Researcher: The target is mitochondrial iron sulfur cluster assembly protein 2: MFARLANPAHFKPLTGSHITRAAKRLYHPKVIDHYTNPRNVGSMDKSLANVGTGIVGAPACGDVIKLQIQVNDKSGIIENVKFKTFGCGSAIASSSYMTELVRGMSLDEAVKIKNTEIAKELSLPPVKLHCSMLAEDAIKAAIKDYKTKRNPSVLH

The starting design is a 68-residue minibinder: QNYPYVDLSPAERRYLRRYFPRLRRMLRYLRRRVRQLEAERDEDAEFYQEVFDVYFPEFQRVRALLNQ

Folding the sequences together gives this model.
């Protein structure tokens, strides 16, 4: 499973009508809801000191998630979240769910989120479990980026 | 770029030979898409460039592995 080859679907325009009928039959209603009505789509100014940006990709499937968090520097609470996704509907749904989950969390809580929690909530089929892993990687990368901005000497 | 030598099994080499053209085609698509979106003054040009930047190092590593 971990060594699966890249899916040629990476080369097609983003979400395609060619998989919509199949997606409705294969996915839990929560996935369909997040796919068709994604929450917190957009971007933030990554140059802001209180914004953490995580951009992560999965070589096996070609999905890319960009996740941005805006953090209250005093409390460590995630106050705003935005995302963009290049990839399949499960990657969009995992990202959309992640943004709802982490809004209002502390960084300490958000960094502990596991892909298994995402996969369970969305009832992801086995072939799509990597999408939940990518969403976990995205929040961790965003938190790391934020903390690096707070402590630039760690980079030096 | 200086990549360390990696001793590829025959199966690993066959996989990379199949993967490399697909990766190259995706990067060509992303580059064209960025140019199109820039010409349209579409804000998504930045995101597609960010996607390209995720996969370009992968392309460089795979090319190096196949050429060692």
């Amino acid at each position: 499973m971990f060594a699966r080859l890249a899916n040629p679907a990476h080369f097609k325009p983003l979400t395609g009508s060619h998989i919509t009928r199949a997606a409705k039959r294969l996915y839990h209603p929560k996935v369909i809801d997040h796919y068709t009505n994604p929450r917190n789509v957009g971007s933030m100014d990554k140059s802001l000191a209180n914004v953490g940006t995580g951009i992560v990709g999965a070589p096996a499937c070609g999905d890319v998630i960009k996740l941005q968090i805006q953090v209250n520097d005093k409390s460590g609470i995630i106050e705003n979240v935005k995302f963009k996704t290049f990839g399949c509907g499960s990657a969009i749904a995992s990202s959309s769910y992640m943004t709802e989950l982490v809004r209002g969390m502390s960084l300490d809580e958000a960094v502990k989120i596991k892909n298994t929690e995402i996969a369970k909530e969305l009832s992801l089929p086995p072939v799509k479990l990597h999408c939940s892993m990518l969403a976990e990687d995205a929040i961790k990368a965003a938190i790391k980026d934020y903390k690096t901005k707070r402590n630039p000497s760690v980079l030096h | 770029q200086n990549y360390p030598y990696v001793d590829l099994s025959p199966a690993e080499r066959r996989y990379l030979r199949r993967y490399f053209p697909r990766l190259r085609r995706m990067l060509r698509y992303l580059r064209r898409r960025v140019r199109q979106l820039e010409a349209e003054r579409d804000e998504d040009a930045e995101f597609y460039q960010e996607v390209f930047d995720v996969y370009f190092p992968e392309f460089q590593r795979v090319r190096a592995l196949l050429n060692q």

Where do they meet?

Modeller: Every structure and outcome here is a computed prediction, with no assay behind it. The site spans target strand residues I55, G57, G62, V64, K66 and K84 to F86, helical P59 and A60, and loop residue K46. The binder's second helix makes most of the contacts, setting hydrophobic side chains around target V64 and F86 and acidic ones against the lysines.

Researcher: What does the mutant with D44E and F47Q do?

Modeller: Binder D44 forms a salt bridge with target K84, while F47 rests against target K66, K84, T85 and F86. The pair brings a large predicted loss, leaving no reliable placement for the binder. Losing the ring is a plausible cause, but the mutations are not separated.

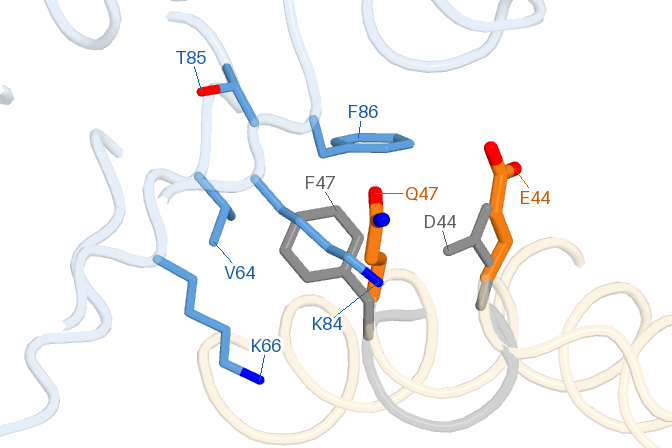
D44E and F47Q overlaid on the earlier pose near target K66, K84 and F86, with old side chains gray, new ones orange and target residues blue. These views use one predicted model apiece and draw its polar contacts as dashes; the description keeps to bonds found in a majority of the models.

Researcher: And Y19K, in the first helix?

Modeller: Binder Y19 only grazes target P59. The modelled interaction gets stronger, making this the current lead. The binder repositions and K19 finds no stable partner, so the contacts leave the gain unexplained.

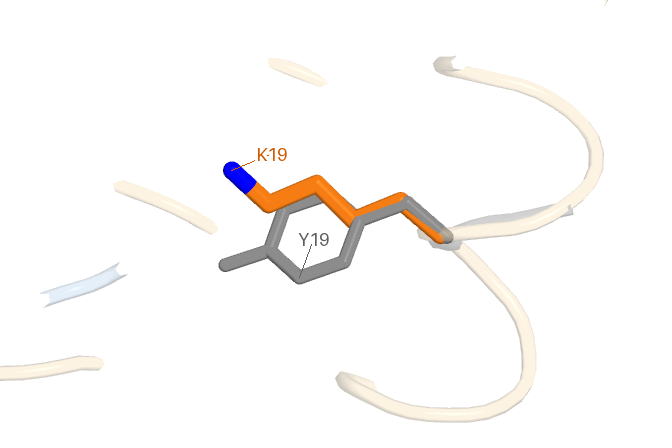
Y19K, with the old binder overlaid on the new pose and no target residue near enough to draw.

Researcher: How about R33H with E43Q?

Modeller: Binder R33 sits near the like-charged target R4, and binder E43 brushes target S43 and K84. This is a predicted loss. In a shifted pose, H33 has no lasting contact and Q43 makes a backbone hydrogen bond with target K84. Both look harmless, so the cause is unclear.

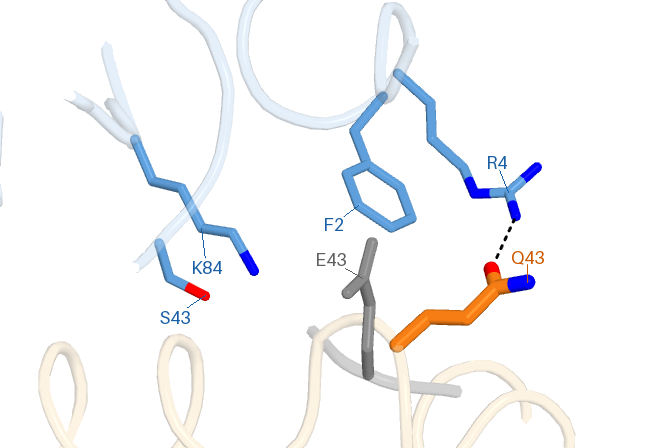
E43Q beside target R4, S43 and K84.

Researcher: What about E43G with D44H?

Modeller: Binder E43 has those same light contacts, and in the current lead D44 hydrogen-bonds to target N7 besides pairing with K84. The modelled interaction gets much weaker. Binder G43 just reaches target K84, and the pose moves so that binder H44, F47 and Y48 meet target F11. The lost salt bridge may matter, as may glycine's tendency to loosen helices.

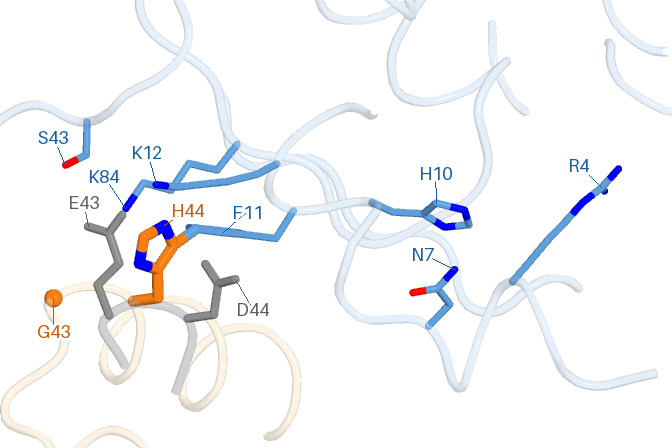
E43G and D44H near target N7, F11 and K84.

Researcher: Suppose R33D is combined with F47N?

Modeller: That replaces the binder arginine near target R4 and the ring lying on target K66 and K84 to F86. The predicted loss is large, and the docking becomes uncertain. Aspartate could in principle complement R4, but small, polar asparagine probably cannot fill the ring's place.

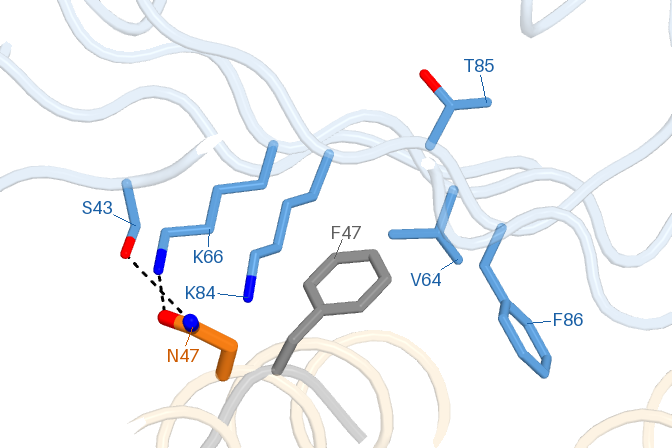
F47N beside target K66, K84, T85 and F86.

Researcher: And F47L with E50D?

Modeller: Alongside that ring, binder E50 forms salt bridges with target K46 and K66 and leans on I55 and K66. Changing both makes the modelled interaction much weaker. As the binder shifts, L47 touches only target P13 and K84, D50 keeps I55 and the K66 bridge but misses K46, and binder L30 leaves target F86. Contacts appear elsewhere, including with target F2 and L5, but the smaller side chains apparently cannot hold the original arrangement.

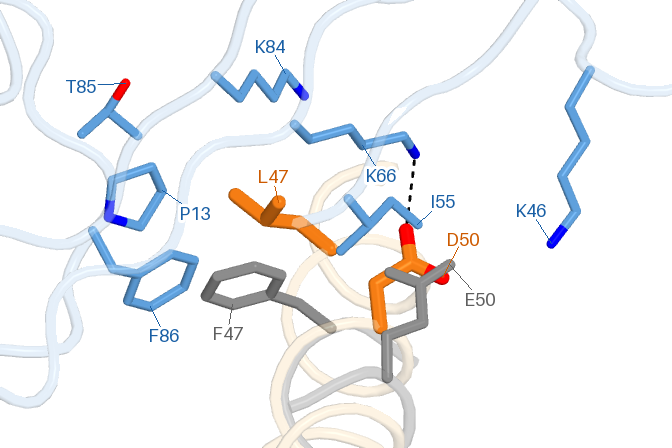
F47L and E50D near target P13, K46, K66 and K84.

Researcher: What does E43W do?

Modeller: Binder E43 lies at the rim, skimming target S43 and K84. The result is a predicted loss. The pose changes and the tryptophan settles against nothing on the target, so its bulk seems to add nothing useful.

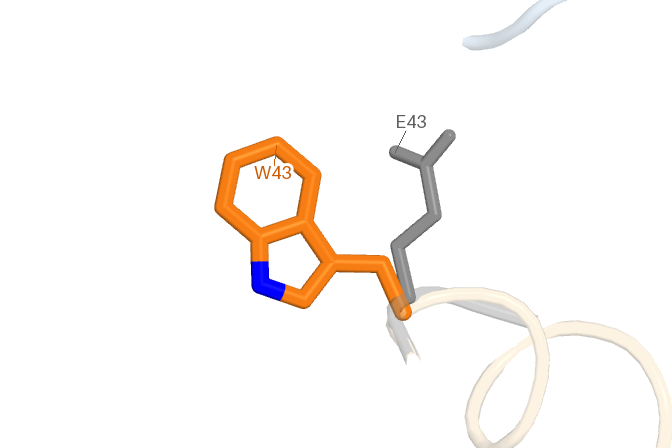
E43W, with the old binder overlaid on the new pose and no target residue within drawing range.

Researcher: What happens with Y55F and P57D?

Modeller: Binder Y55 hydrogen-bonds to the backbone of target A58, G62 and D63 and lies against A58, P59, G62 and V64; binder P57 has no stable contact. Together they give a predicted gain and become the current lead. In an adjusted pose, F55 gives up the hydrogen bonds and A58, keeps P59, G62 and V64, and reaches F86. Binder D57 makes no lasting contact. The ring may sit better, or removing proline may steady the helix; neither mutation can be credited alone.

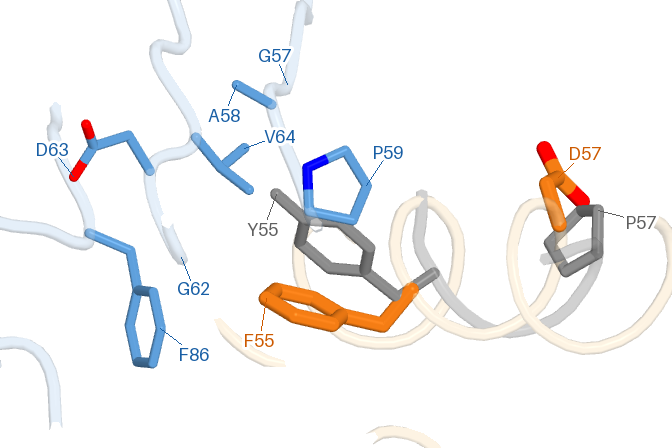
Y55F and P57D, with target P59, G62, V64 and F86.

Researcher: And V51L?

Modeller: Binder V51 nestles against target V64 and F86. Leucine gives a large predicted loss. It touches both residues too, but binder L30 loses target F86, suggesting that the larger side chain crowds a snug cluster.

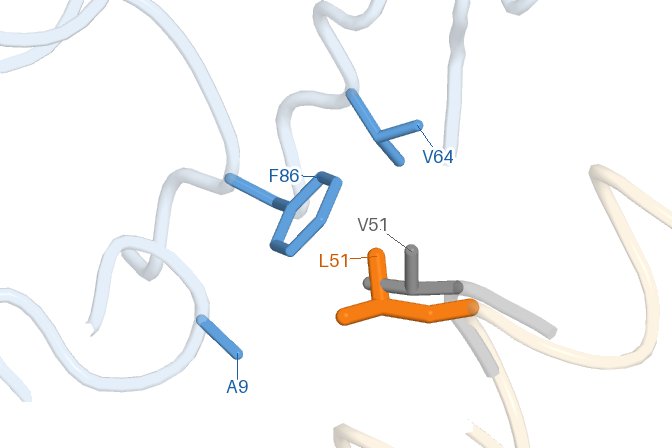
V51L beside target V64 and F86.

Researcher: What about Y15M?

Modeller: Binder Y15 makes glancing contact with target A60. The modelled interaction is essentially unchanged, and the current lead stays. Methionine has no regular partner, so that contact probably contributes little.

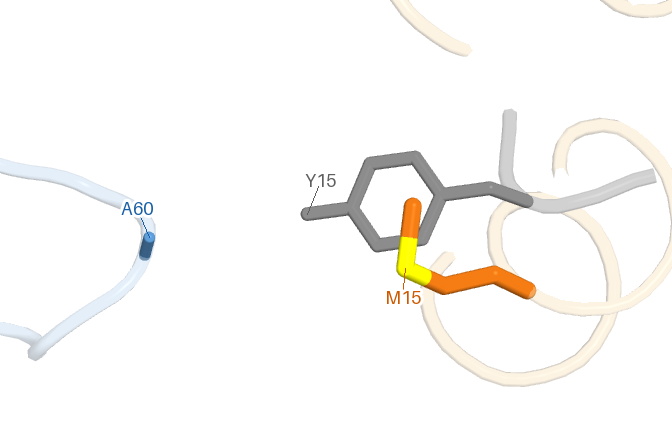
Y15M near target A60.

Researcher: What does K19Y, restoring the starting residue, do?

Modeller: In the current lead, binder K19 just brushes target A60. The modelled interaction gets stronger, and this mutant takes over as the current lead. Y19 lies against target A60 and hydrogen-bonds to its backbone, whereas at the start it only grazed P59. Tyrosine's value here seems to depend on the pose that comes with binder F55 and D57.

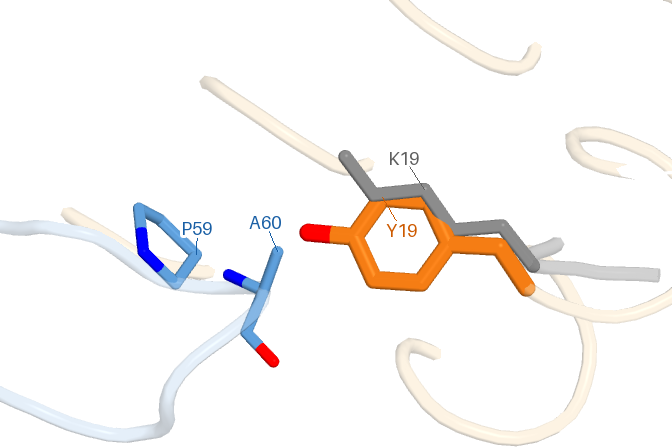
K19Y beside target P59 and A60.

Researcher: And F47R?

Modeller: Binder F47 still covers target K66 and K84 to F86. Arginine brings a large predicted loss, with no trustworthy binding position. It removes the ring and would put positive charge between target lysines, both likely unfavorable.

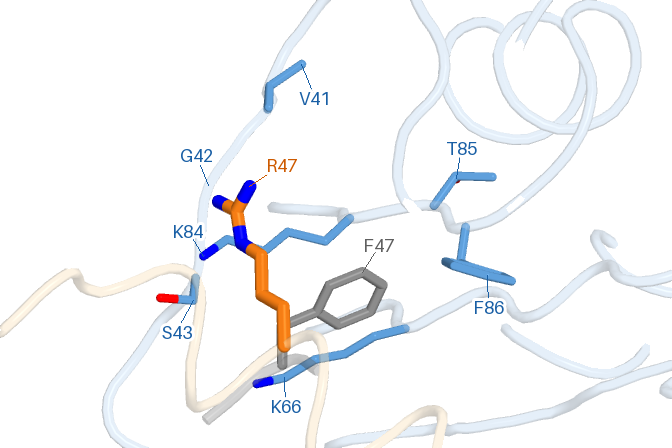
F47R overlaid on the earlier pose near target K66, K84 and F86.

Researcher: How does E50K fare?

Modeller: Binder E50 bridges target K46 and K66 and touches I55. With lysine, the modelled interaction is far weaker. K50 retains target I55 but loses the salt bridges and sits near the like-charged K46. The pose slides, bringing binder V54 onto target P59 and taking binder F55 off target V64. Repulsion replacing attraction is the likely reason.

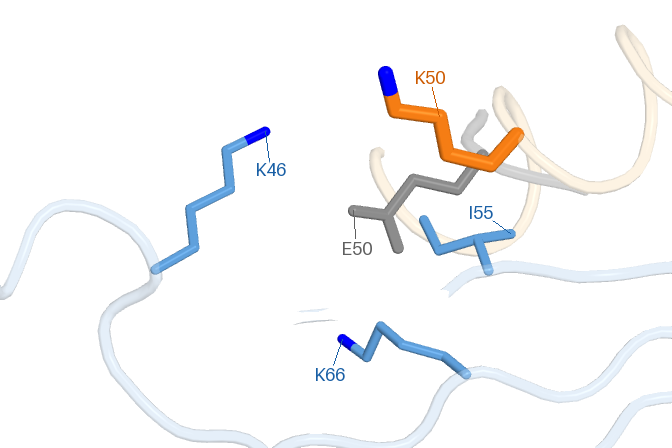
E50K among target K46, I55 and K66.

Researcher: What about Y19S with E46M?

Modeller: Binder Y19 holds target A60, and binder E46 forms a salt bridge with target K46. There is a predicted loss. The binder moves, and neither new residue keeps a dependable contact. Either missing interaction could be responsible.

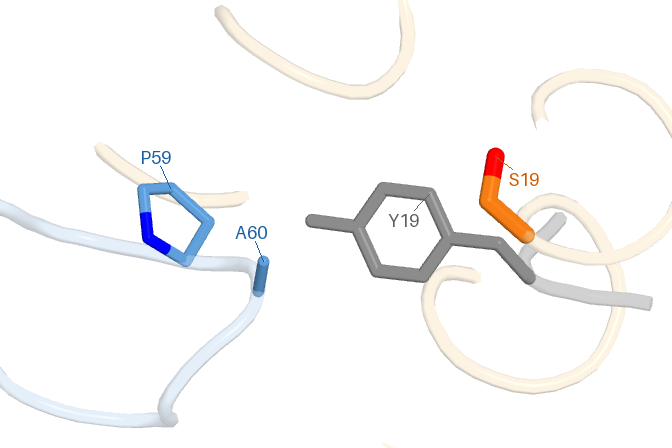
Y19S near target P59 and A60.

Researcher: And Y29F?

Modeller: Binder Y29 has no consistent target contact. The prediction is about level, so the mutation is not kept. F29 does reach target F86, but an extra contact need not bring a predicted gain.

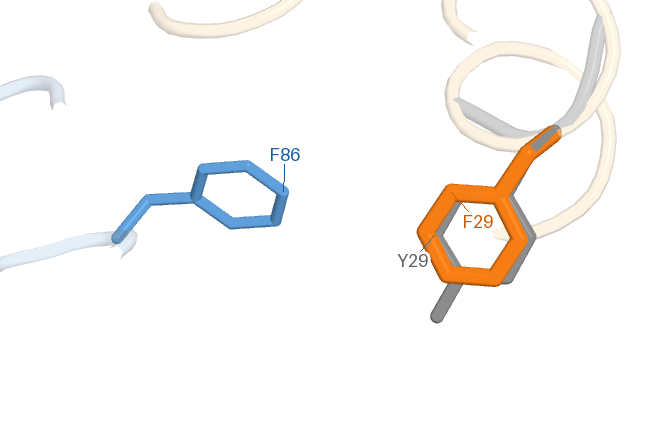
Y29F near target F86, with the old binder overlaid on the new pose.

Researcher: What does F47H do?

Modeller: It replaces the binder phenyl ring spanning target K66 and K84 to F86. The predicted loss is large. In an altered pose, H47 retains only target K84. Though aromatic, histidine is smaller and more polar, and probably covers this surface poorly.

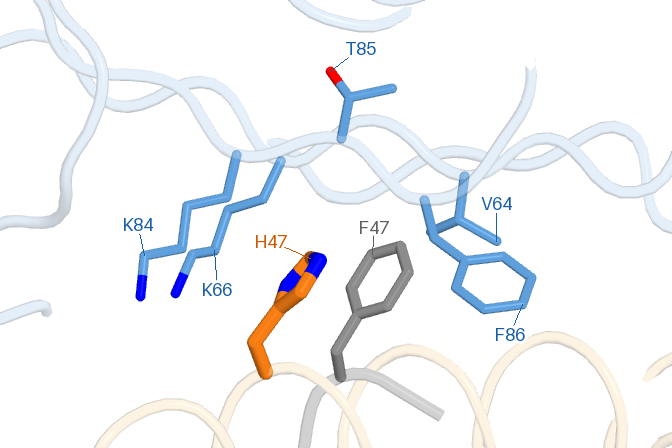
H47 from the F47H mutation near target K66, K84 and F86.

Researcher: Which design comes out best overall?

Modeller: The one carrying Y55F and P57D, with binder position 19 back at tyrosine. It shows a large predicted gain over the start, with a confidently modelled interface: QNYPYVDLSPAERRYLRRYFPRLRRMLRYLRRRVRQLEAERDEDAEFYQEVFDVFFDEFQRVRALLNQ

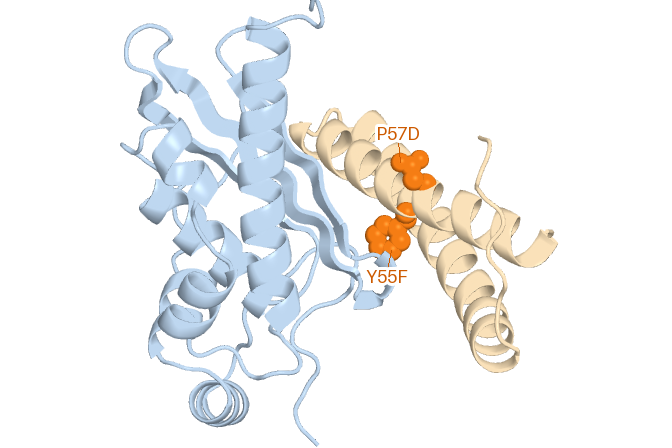
The final complex, with the target pale blue, the binder pale orange and side chains that differ from the start as orange spheres.

Researcher: What does this target want from a binder?

Modeller: The predictions favor a closely fitted hydrophobic core flanked by acids. Binder position 47 suits phenylalanine, probably because it covers target F86 and the nonpolar stems of K66 and K84. Every mutant replacing it shows a large predicted loss, though only arginine and histidine appear alone. Position 51 prefers compact valine to leucine. Binder M26, L30 and Y48 surround target F86, V54 meets target V64, and F55, favored together with D57, stretches from target P59 to F86. In that setting, binder Y19 adds a hold on target A60.

Around the core, the predictions favor binder E50 between target K46 and K66, supported by binder D44 against target K84 and binder E46 against target K46, although those supporting acids change only in combination with other mutations. They argue against positive charge at binder 47 or 50, smaller or polar residues at 47, extra bulk at 51 and tryptophan at 43.